Client: The target is an acyl carrier protein from Streptomyces: MLRESALATIRSLVQGLAPGEEIDDETPLIERHVIDSLSLLRLVTELEEEFHITIRDTEIRPTHFATIRAIRDFVARKAGL

The starting design is a 72-residue minibinder: SPRTELNALKVELEAAFQIMLSYIDDKTLGDAERKRKYEEAYAHFSEVVRAVKEVQKALAEYIAAGGGEPPN

Co-folded model of the target and the binder:
């Protein structure tokens, strides 16, 4: 999957977890409490399914999920994009 | 029940997450102590994550096998 397609997919997943929130690629998702811990785990499951990757529990770190862009960068590393 | 266990774990998960976040930039501790506290909190968070995933899997398998969702 191309990096631009990955970003669009990740935007959609994150927006689905926070309906009604105004979110862009740089919105601090954890710092601003846009997503909580349970939403983060749901997001991880959705990313694993969408990108056919495995996200280990030790990789569920705030820095990897801080913004949509950070998530894209993390997923790209896992998926070899 | 799996539902009751999951609800308790969700509370524990959020608590563990907030403790972990509190140590990322805590300025009241020395750097070594802050890092040690963060790593301890992160280890616990990871354990709770694993437990949540296992209970979620068990509940999903129970439902898929034709069982109803257990009462609260």

Where do they meet?

Consultant: Two binder helices cover a site with hydrophobic residues, including the target's Ile30, Leu40, Leu41 and Pro62, and charged ones, including Asp36, Asp57 and Arg61. The binder's first helix stretches from target Leu38 to Pro62, while its second passes Arg61, Asp57 and Leu41. All structures and binding effects here are computed, with no experimental test.

Client: With the starting design as the baseline, does Glu14Tyr plus Tyr38Asp improve, impair or maintain binding?

Consultant: It is predicted to impair it. Binder Glu14 hydrogen-bonds to target Ser37, though it lies near the like-charged Asp36, and binder Tyr38 only grazes target Arg61 and Pro62. The mutant has no reliable modelled placement, so its contacts are unknown, and neither substitution can be blamed alone.

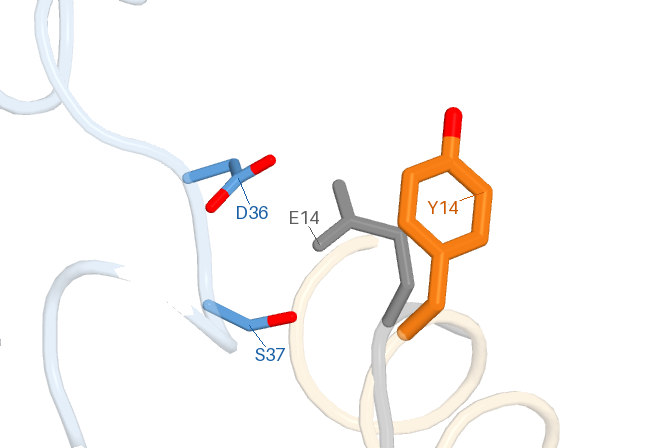
Glu14Tyr beside target Asp36 and Ser37, with the old side chain gray, the new one orange and target residues blue. Here and below, any dashes link polar atoms that lie close in one sampled model; only those that persist from model to model count as bonds in the text.

Client: Up, down or flat: how does Leu21Asp with Glu39Lys affect binding?

Consultant: Down, by prediction. Leu21, on the binder's first helix, rests against target Ile30 and Pro62, while binder Glu39 just reaches target Arg61. The mutant's position is uncertain, but a carboxylate on a greasy patch and a lysine near an arginine could each be costly.

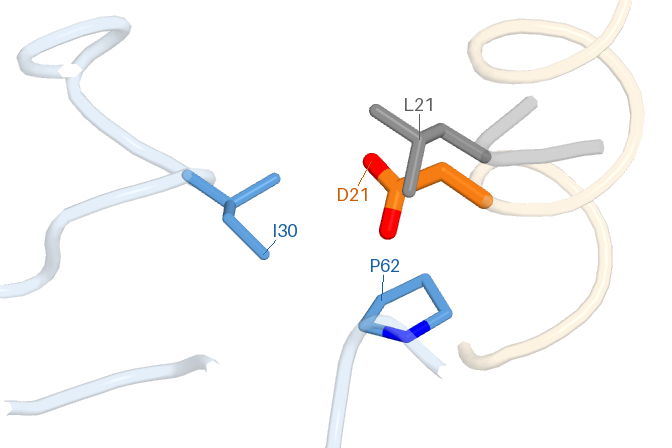
Leu21Asp with target Ile30 and Pro62.

Client: What is Gln18Glu with Leu21Phe likely to do?

Consultant: The prediction is diminished binding. Binder Gln18 has only a glancing contact with target His33. Phenylalanine keeps position 21 hydrophobic but may be too bulky beside target Ile30 and Pro62. With paired substitutions and no dependable structure, that remains a guess.

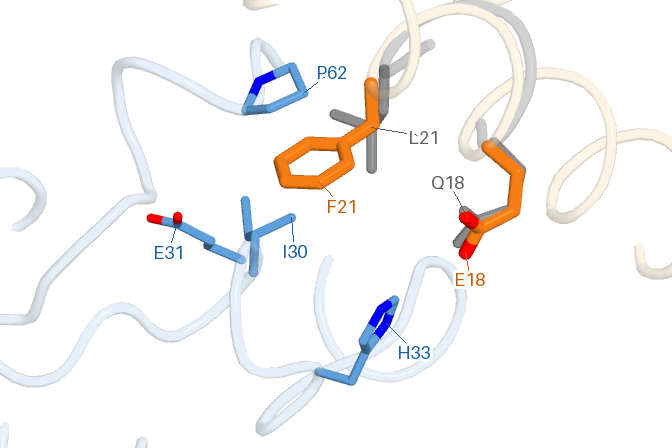
Leu21Phe and Gln18Glu near target Ile30, Glu31, His33 and Pro62.

Client: How does Phe17Ile look for binding?

Consultant: Poor; predicted binding deteriorates. Phe17, on the binder's first helix, nestles against target Ile30, Ser37 and Leu40. Isoleucine's contacts cannot be assigned, but the result suggests that a shorter, branched hydrophobic side chain cannot replace the broad ring.

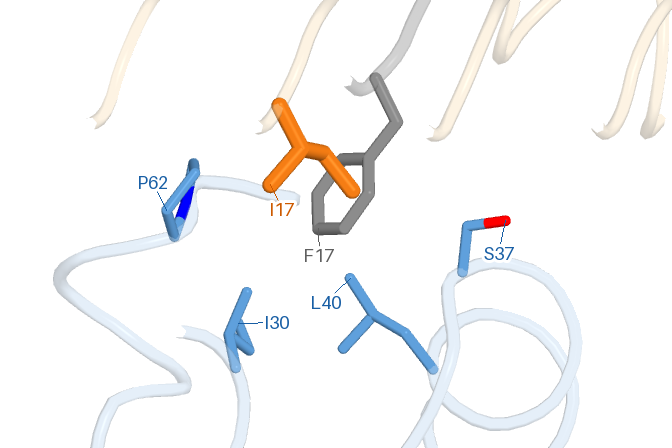
Phe17Ile among target Ile30, Ser37, Leu40 and Pro62.

Client: Is the Phe17Ser mutant a poorer binder than the baseline?

Consultant: Yes, it is predicted to be far poorer. No trustworthy arrangement emerges for this complex. Serine is small and polar, so it presumably leaves bare most of the surface the ring covers on target Ile30 and Leu40.

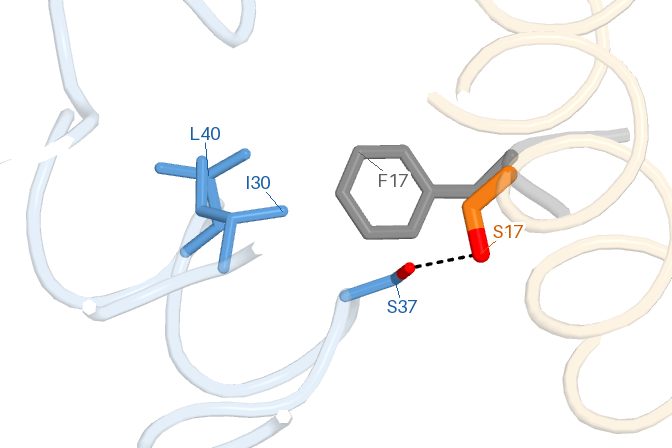
Phe17Ser with target Ile30, Ser37 and Leu40.

Client: Is binding preserved with Leu21His and Phe45Tyr together?

Consultant: No, computed binding is reduced. Histidine replaces the leucine facing target Ile30 and Pro62, and Phe45, on the binder's second helix, only brushes target Ile60 before the change. Both substitutions add polarity near hydrophobic residues, but the mutant's contacts are unresolved and either could be responsible.

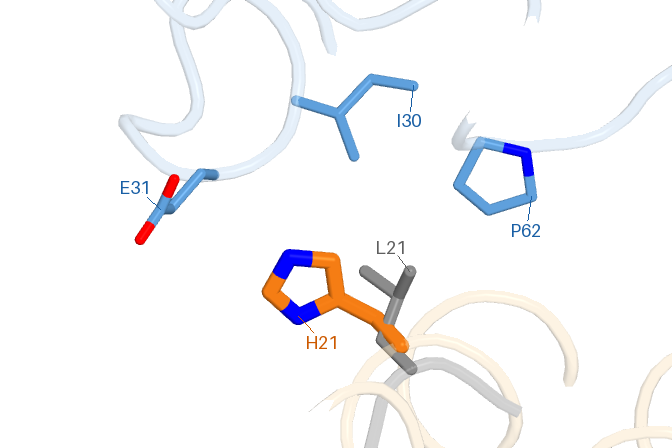
Leu21His near target Ile30, Glu31 and Pro62.

Client: Does Phe45Tyr alone improve, impair or maintain binding?

Consultant: It is expected to impair it, so this substitution is harmful even without Leu21His. The light original contact with target Ile60 doesn't explain that, and the mutant cannot be placed reliably. Perhaps the added hydroxyl enters a nonpolar space without a hydrogen-bond partner.

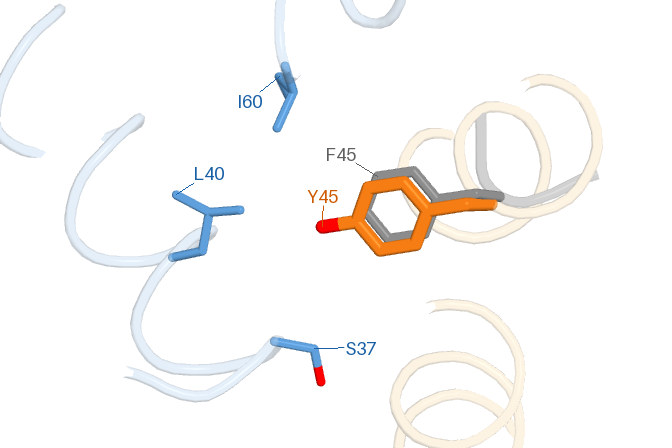
Phe45Tyr with target Ser37, Leu40 and Ile60.

Client: Up, down or flat for Phe17Asn?

Consultant: Down, in the prediction, with the new contacts uncertain. Asparagine's amide is planar, but smaller and much more polar than a phenyl ring, which probably makes it a poor partner for target Ile30 and Leu40. The starting design remains the baseline.

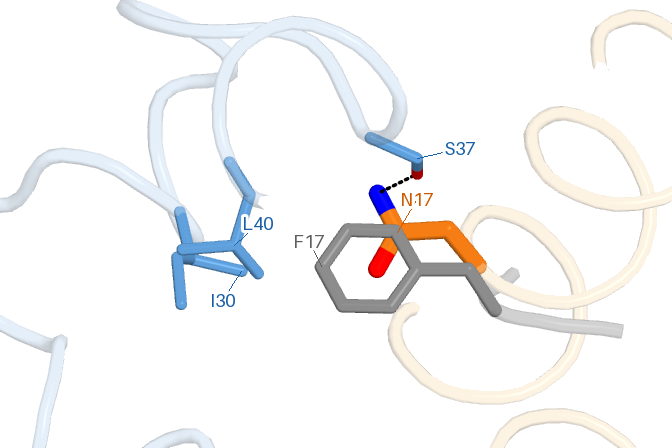
Phe17Asn beside target Ile30, Ser37 and Leu40.

Client: What is Lys53Arg likely to do to binding?

Consultant: It is predicted to enhance it greatly, and this mutant becomes the baseline. Lys53, on the binder's second helix, forms a salt bridge with target Asp57. Arginine bridges to both Glu48 and Asp57, hydrogen-bonds to the target's Ile55 backbone and lies against Ile60. Binder Phe17 also gains contact with target Asp36. Arginine's broad, flat end seems to span this region better than lysine's compact tip.

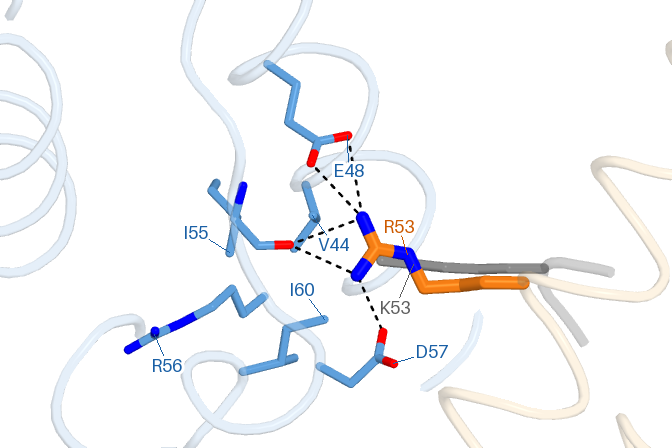
Lys53Arg among target Glu48, Ile55, Asp57 and Ile60.

Client: How does Phe45Ile look on that baseline?

Consultant: Very poor; modelled binding deteriorates sharply. Where phenylalanine skims target Ile60, isoleucine skims Leu40, and the binder shifts. Its Phe17 leaves target Leu40 and its Glu14 loses the bond to the Ser37 backbone, while new contacts form with target Ile30, His33 and Ile35. The ring at 45 may help seat the whole binder despite making little direct contact.

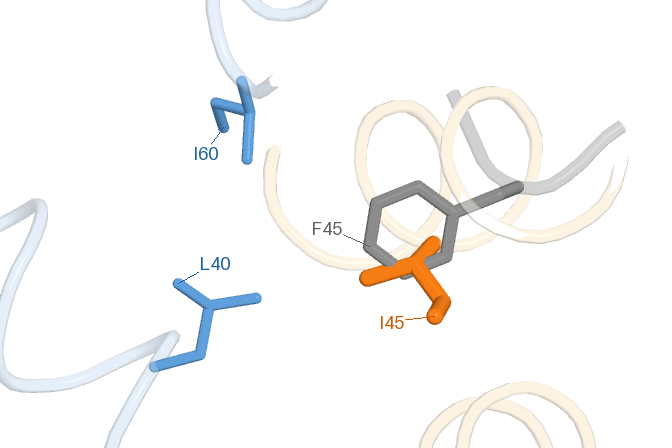
Phe45Ile with target Leu40 and Ile60.

Client: Is Val49Leu a poorer binder than the baseline?

Consultant: Yes, poorer by prediction. Val49, on the binder's second helix, touches target Leu41 and Asp57, whereas leucine meets Ile60. Binder Arg53 picks up Leu41, but binder Leu13 and Val52 both lose it, and Phe17 loses target Leu40. The extra bulk probably disturbs the fit of its neighbours.

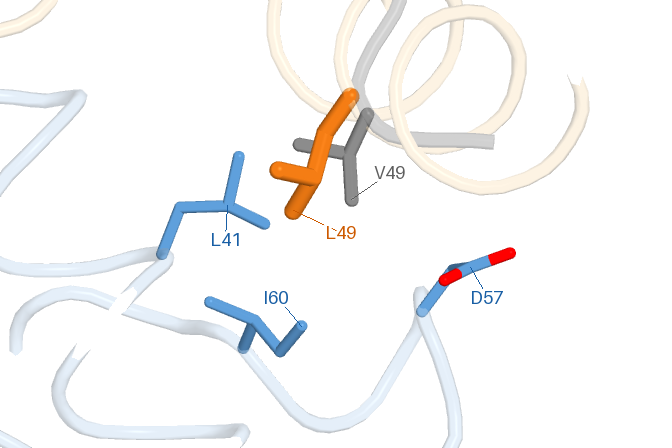
Val49Leu near target Leu41, Asp57 and Ile60.

Client: Is binding preserved with Lys10Glu and Tyr42His?

Consultant: Preserved and improved, the prediction says, so both join Arg53 in the baseline. Position 10, on the binder's first helix, leans on target Leu38 either way. On the second helix, histidine keeps tyrosine's packing against target Thr58 and Arg61 and its bond to the Thr58 backbone, then adds hydrogen bonds to Arg61 and the Ile60 backbone. Binder Phe45 and Ser46 also settle against Ile60 and Thr58, respectively. The contacts point toward position 42, though this pair alone cannot assign credit.

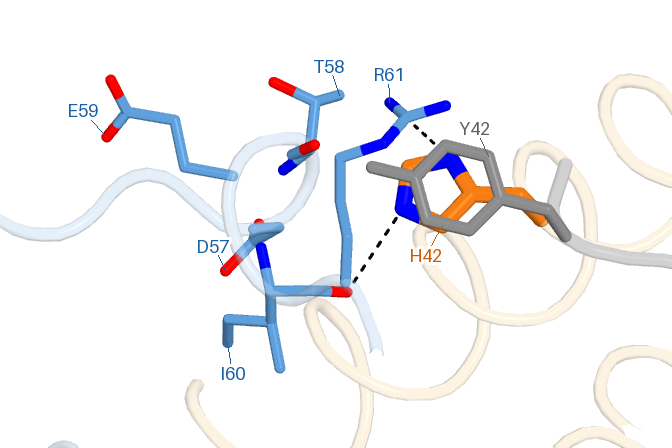
Tyr42His beside target Thr58, Ile60 and Arg61.

Client: Would you estimate that Arg53Phe improves, impairs or maintains binding?

Consultant: It is expected to maintain it. The salt bridges to target Glu48 and Asp57 and the bond to the Ile55 backbone disappear, and the ring lies on target Leu41 instead. Hydrophobic packing apparently compensates, so positive charge seems optional here. The baseline keeps Arg53.

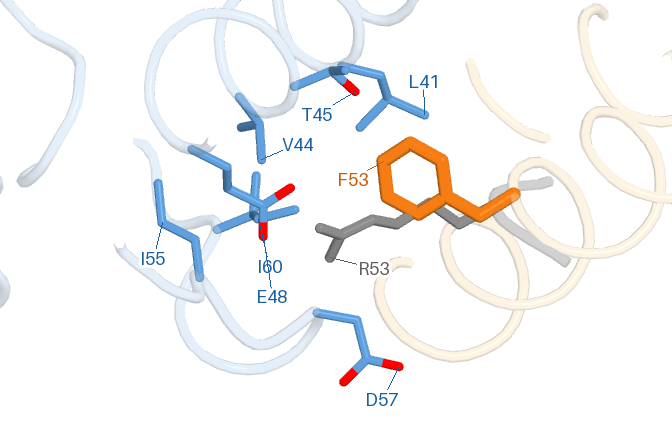
Arg53Phe among target Leu41, Glu48, Ile55 and Asp57.

Client: Up, down or flat with Glu10Tyr?

Consultant: Flat, as computed. Both side chains rest on target Leu38, and the aromatic ring brings no evident advantage, so Glu10 stays.

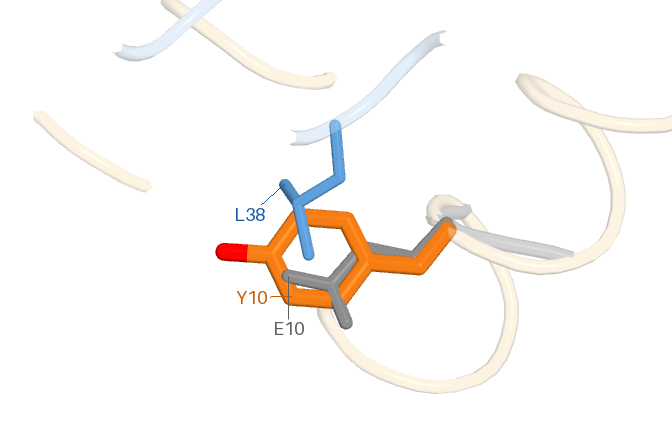
Glu10Tyr with target Leu38.

Client: What is Glu10Lys likely to do?

Consultant: Essentially nothing to predicted binding. Restoring lysine reverses the charge and keeps the contact with target Leu38. This mutant also isolates Tyr42His, which therefore appears to account for the earlier pair's gain. The baseline is unchanged.

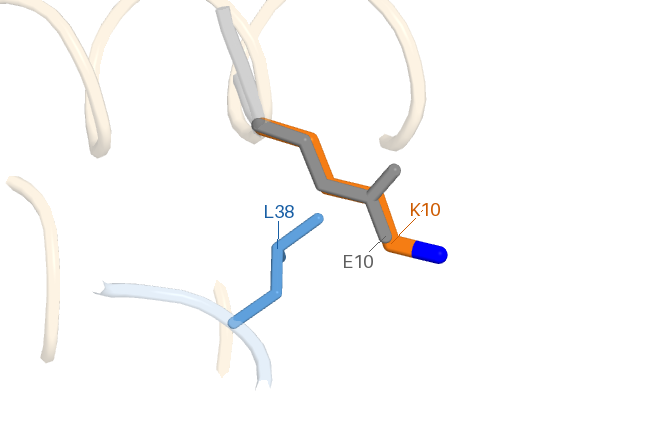
Glu10Lys beside target Leu38.

Client: How does His42Phe look for binding?

Consultant: Unremarkable, with predicted binding about the same. Phenylalanine still lies against target Thr58 and Arg61, but histidine's hydrogen bonds go, as does the added packing from binder Phe45 and Ser46. Those contacts therefore seem dispensable. Histidine's edge over tyrosine may come from being a ring without a projecting hydroxyl, a trait phenylalanine shares. His42 stays.

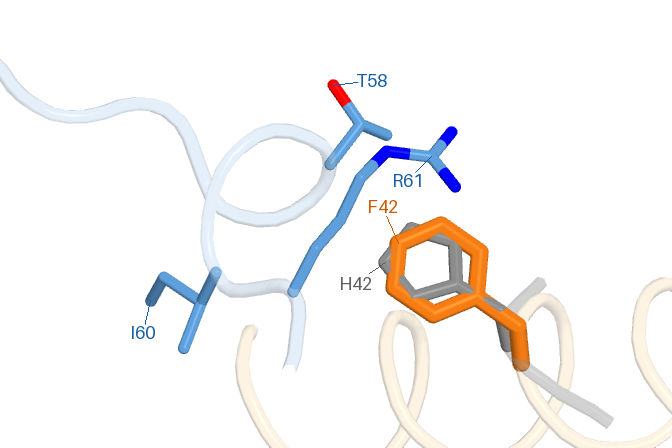
His42Phe near target Thr58, Ile60 and Arg61.

Client: Is Glu14Ala a poorer binder than the baseline?

Consultant: No, it is modelled as roughly equivalent. Alanine hardly reaches target Ser37 and gives up glutamate's hydrogen bonds there, but it also removes a negative charge near target Asp36. The effects may cancel, or both may be small. Glu14 is retained.

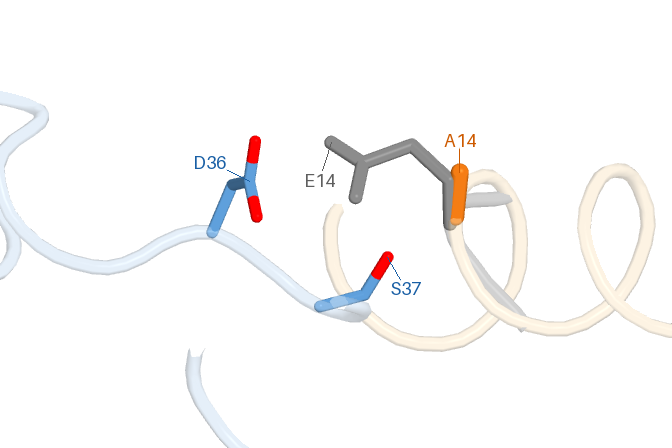
Glu14Ala with target Asp36 and Ser37.

Client: Is binding preserved with Glu10Leu and His42Tyr?

Consultant: No, it is predicted to fall. Binder Leu10 makes only slight contact with target Leu38. Tyrosine bonds to target Arg61 and the Thr58 backbone but not the Ile60 backbone. Binder Glu39 loses a salt bridge to Arg61, and binder Phe45 and Ser46 lose their packing on Ile60 and Thr58. That fits tyrosine being less suitable at 42, although the leucine may contribute.

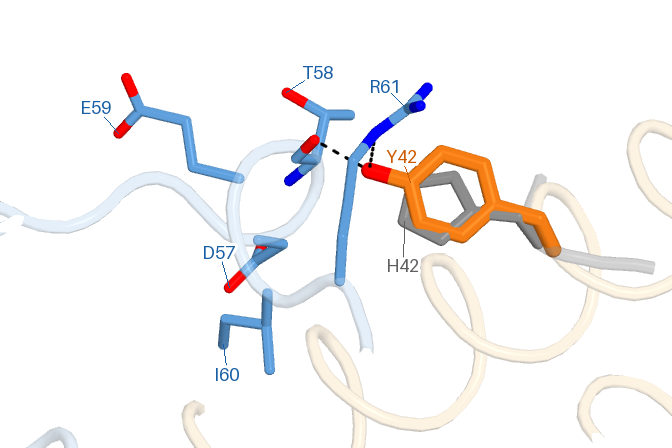
His42Tyr beside target Thr58, Ile60 and Arg61.

Client: Does Glu10Asp with Leu21Lys improve, impair or maintain binding?

Consultant: It is expected to impair it. Binder Asp10 still touches target Leu38. Lys21 keeps contact with target Ile30 and hydrogen-bonds to its backbone and to His33, but gives up Pro62. Binder Glu14 also ends up clear of target Asp36. Since position 10 tolerates several residues, losing leucine's hydrophobic fit is the likelier cause, though it is not isolated.

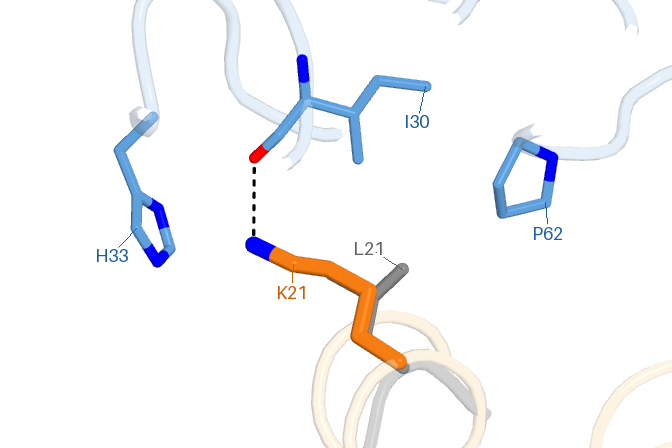
Leu21Lys with target Ile30, His33 and Pro62.

Client: Which design comes out best overall?

Consultant: The one carrying Lys10Glu, Tyr42His and Lys53Arg. Its predicted binding is far better than the starting design's, and its interface is modelled with confidence.

Its sequence is: SPRTELNALEVELEAAFQIMLSYIDDKTLGDAERKRKYEEAHAHFSEVVRAVREVQKALAEYIAAGGGEPPN

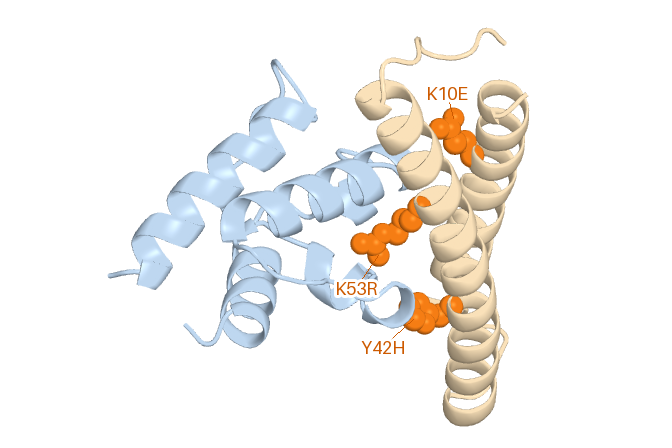
The whole final complex, with the target pale blue, the binder pale orange and the side chains from Lys10Glu, Tyr42His and Lys53Arg as orange spheres.

Client: So what does this target want from a binder?

Consultant: The predictions favor a closely fitted hydrophobic center. That means binder Phe17 against target Ile30 and Leu40, Phe45 by target Ile60, and a compact Val49 joining Leu13 and Val52 around target Leu41. Leucine looks safest at binder position 21, facing target Ile30 and Pro62, though every replacement comes paired with another substitution.

Along the second helix, they favor a large side chain with a flat end at 53, either arginine reaching target Glu48 and Asp57 or phenylalanine covering Leu41. At 42 they favor histidine or phenylalanine against target Thr58 and Arg61. Binder position 10 accepts glutamate, lysine or tyrosine, and 14 accepts glutamate or alanine.

The predictions argue against tyrosine at 42 or 45 and leucine at 49, and most strongly against giving up the aromatic rings at 17 and 45.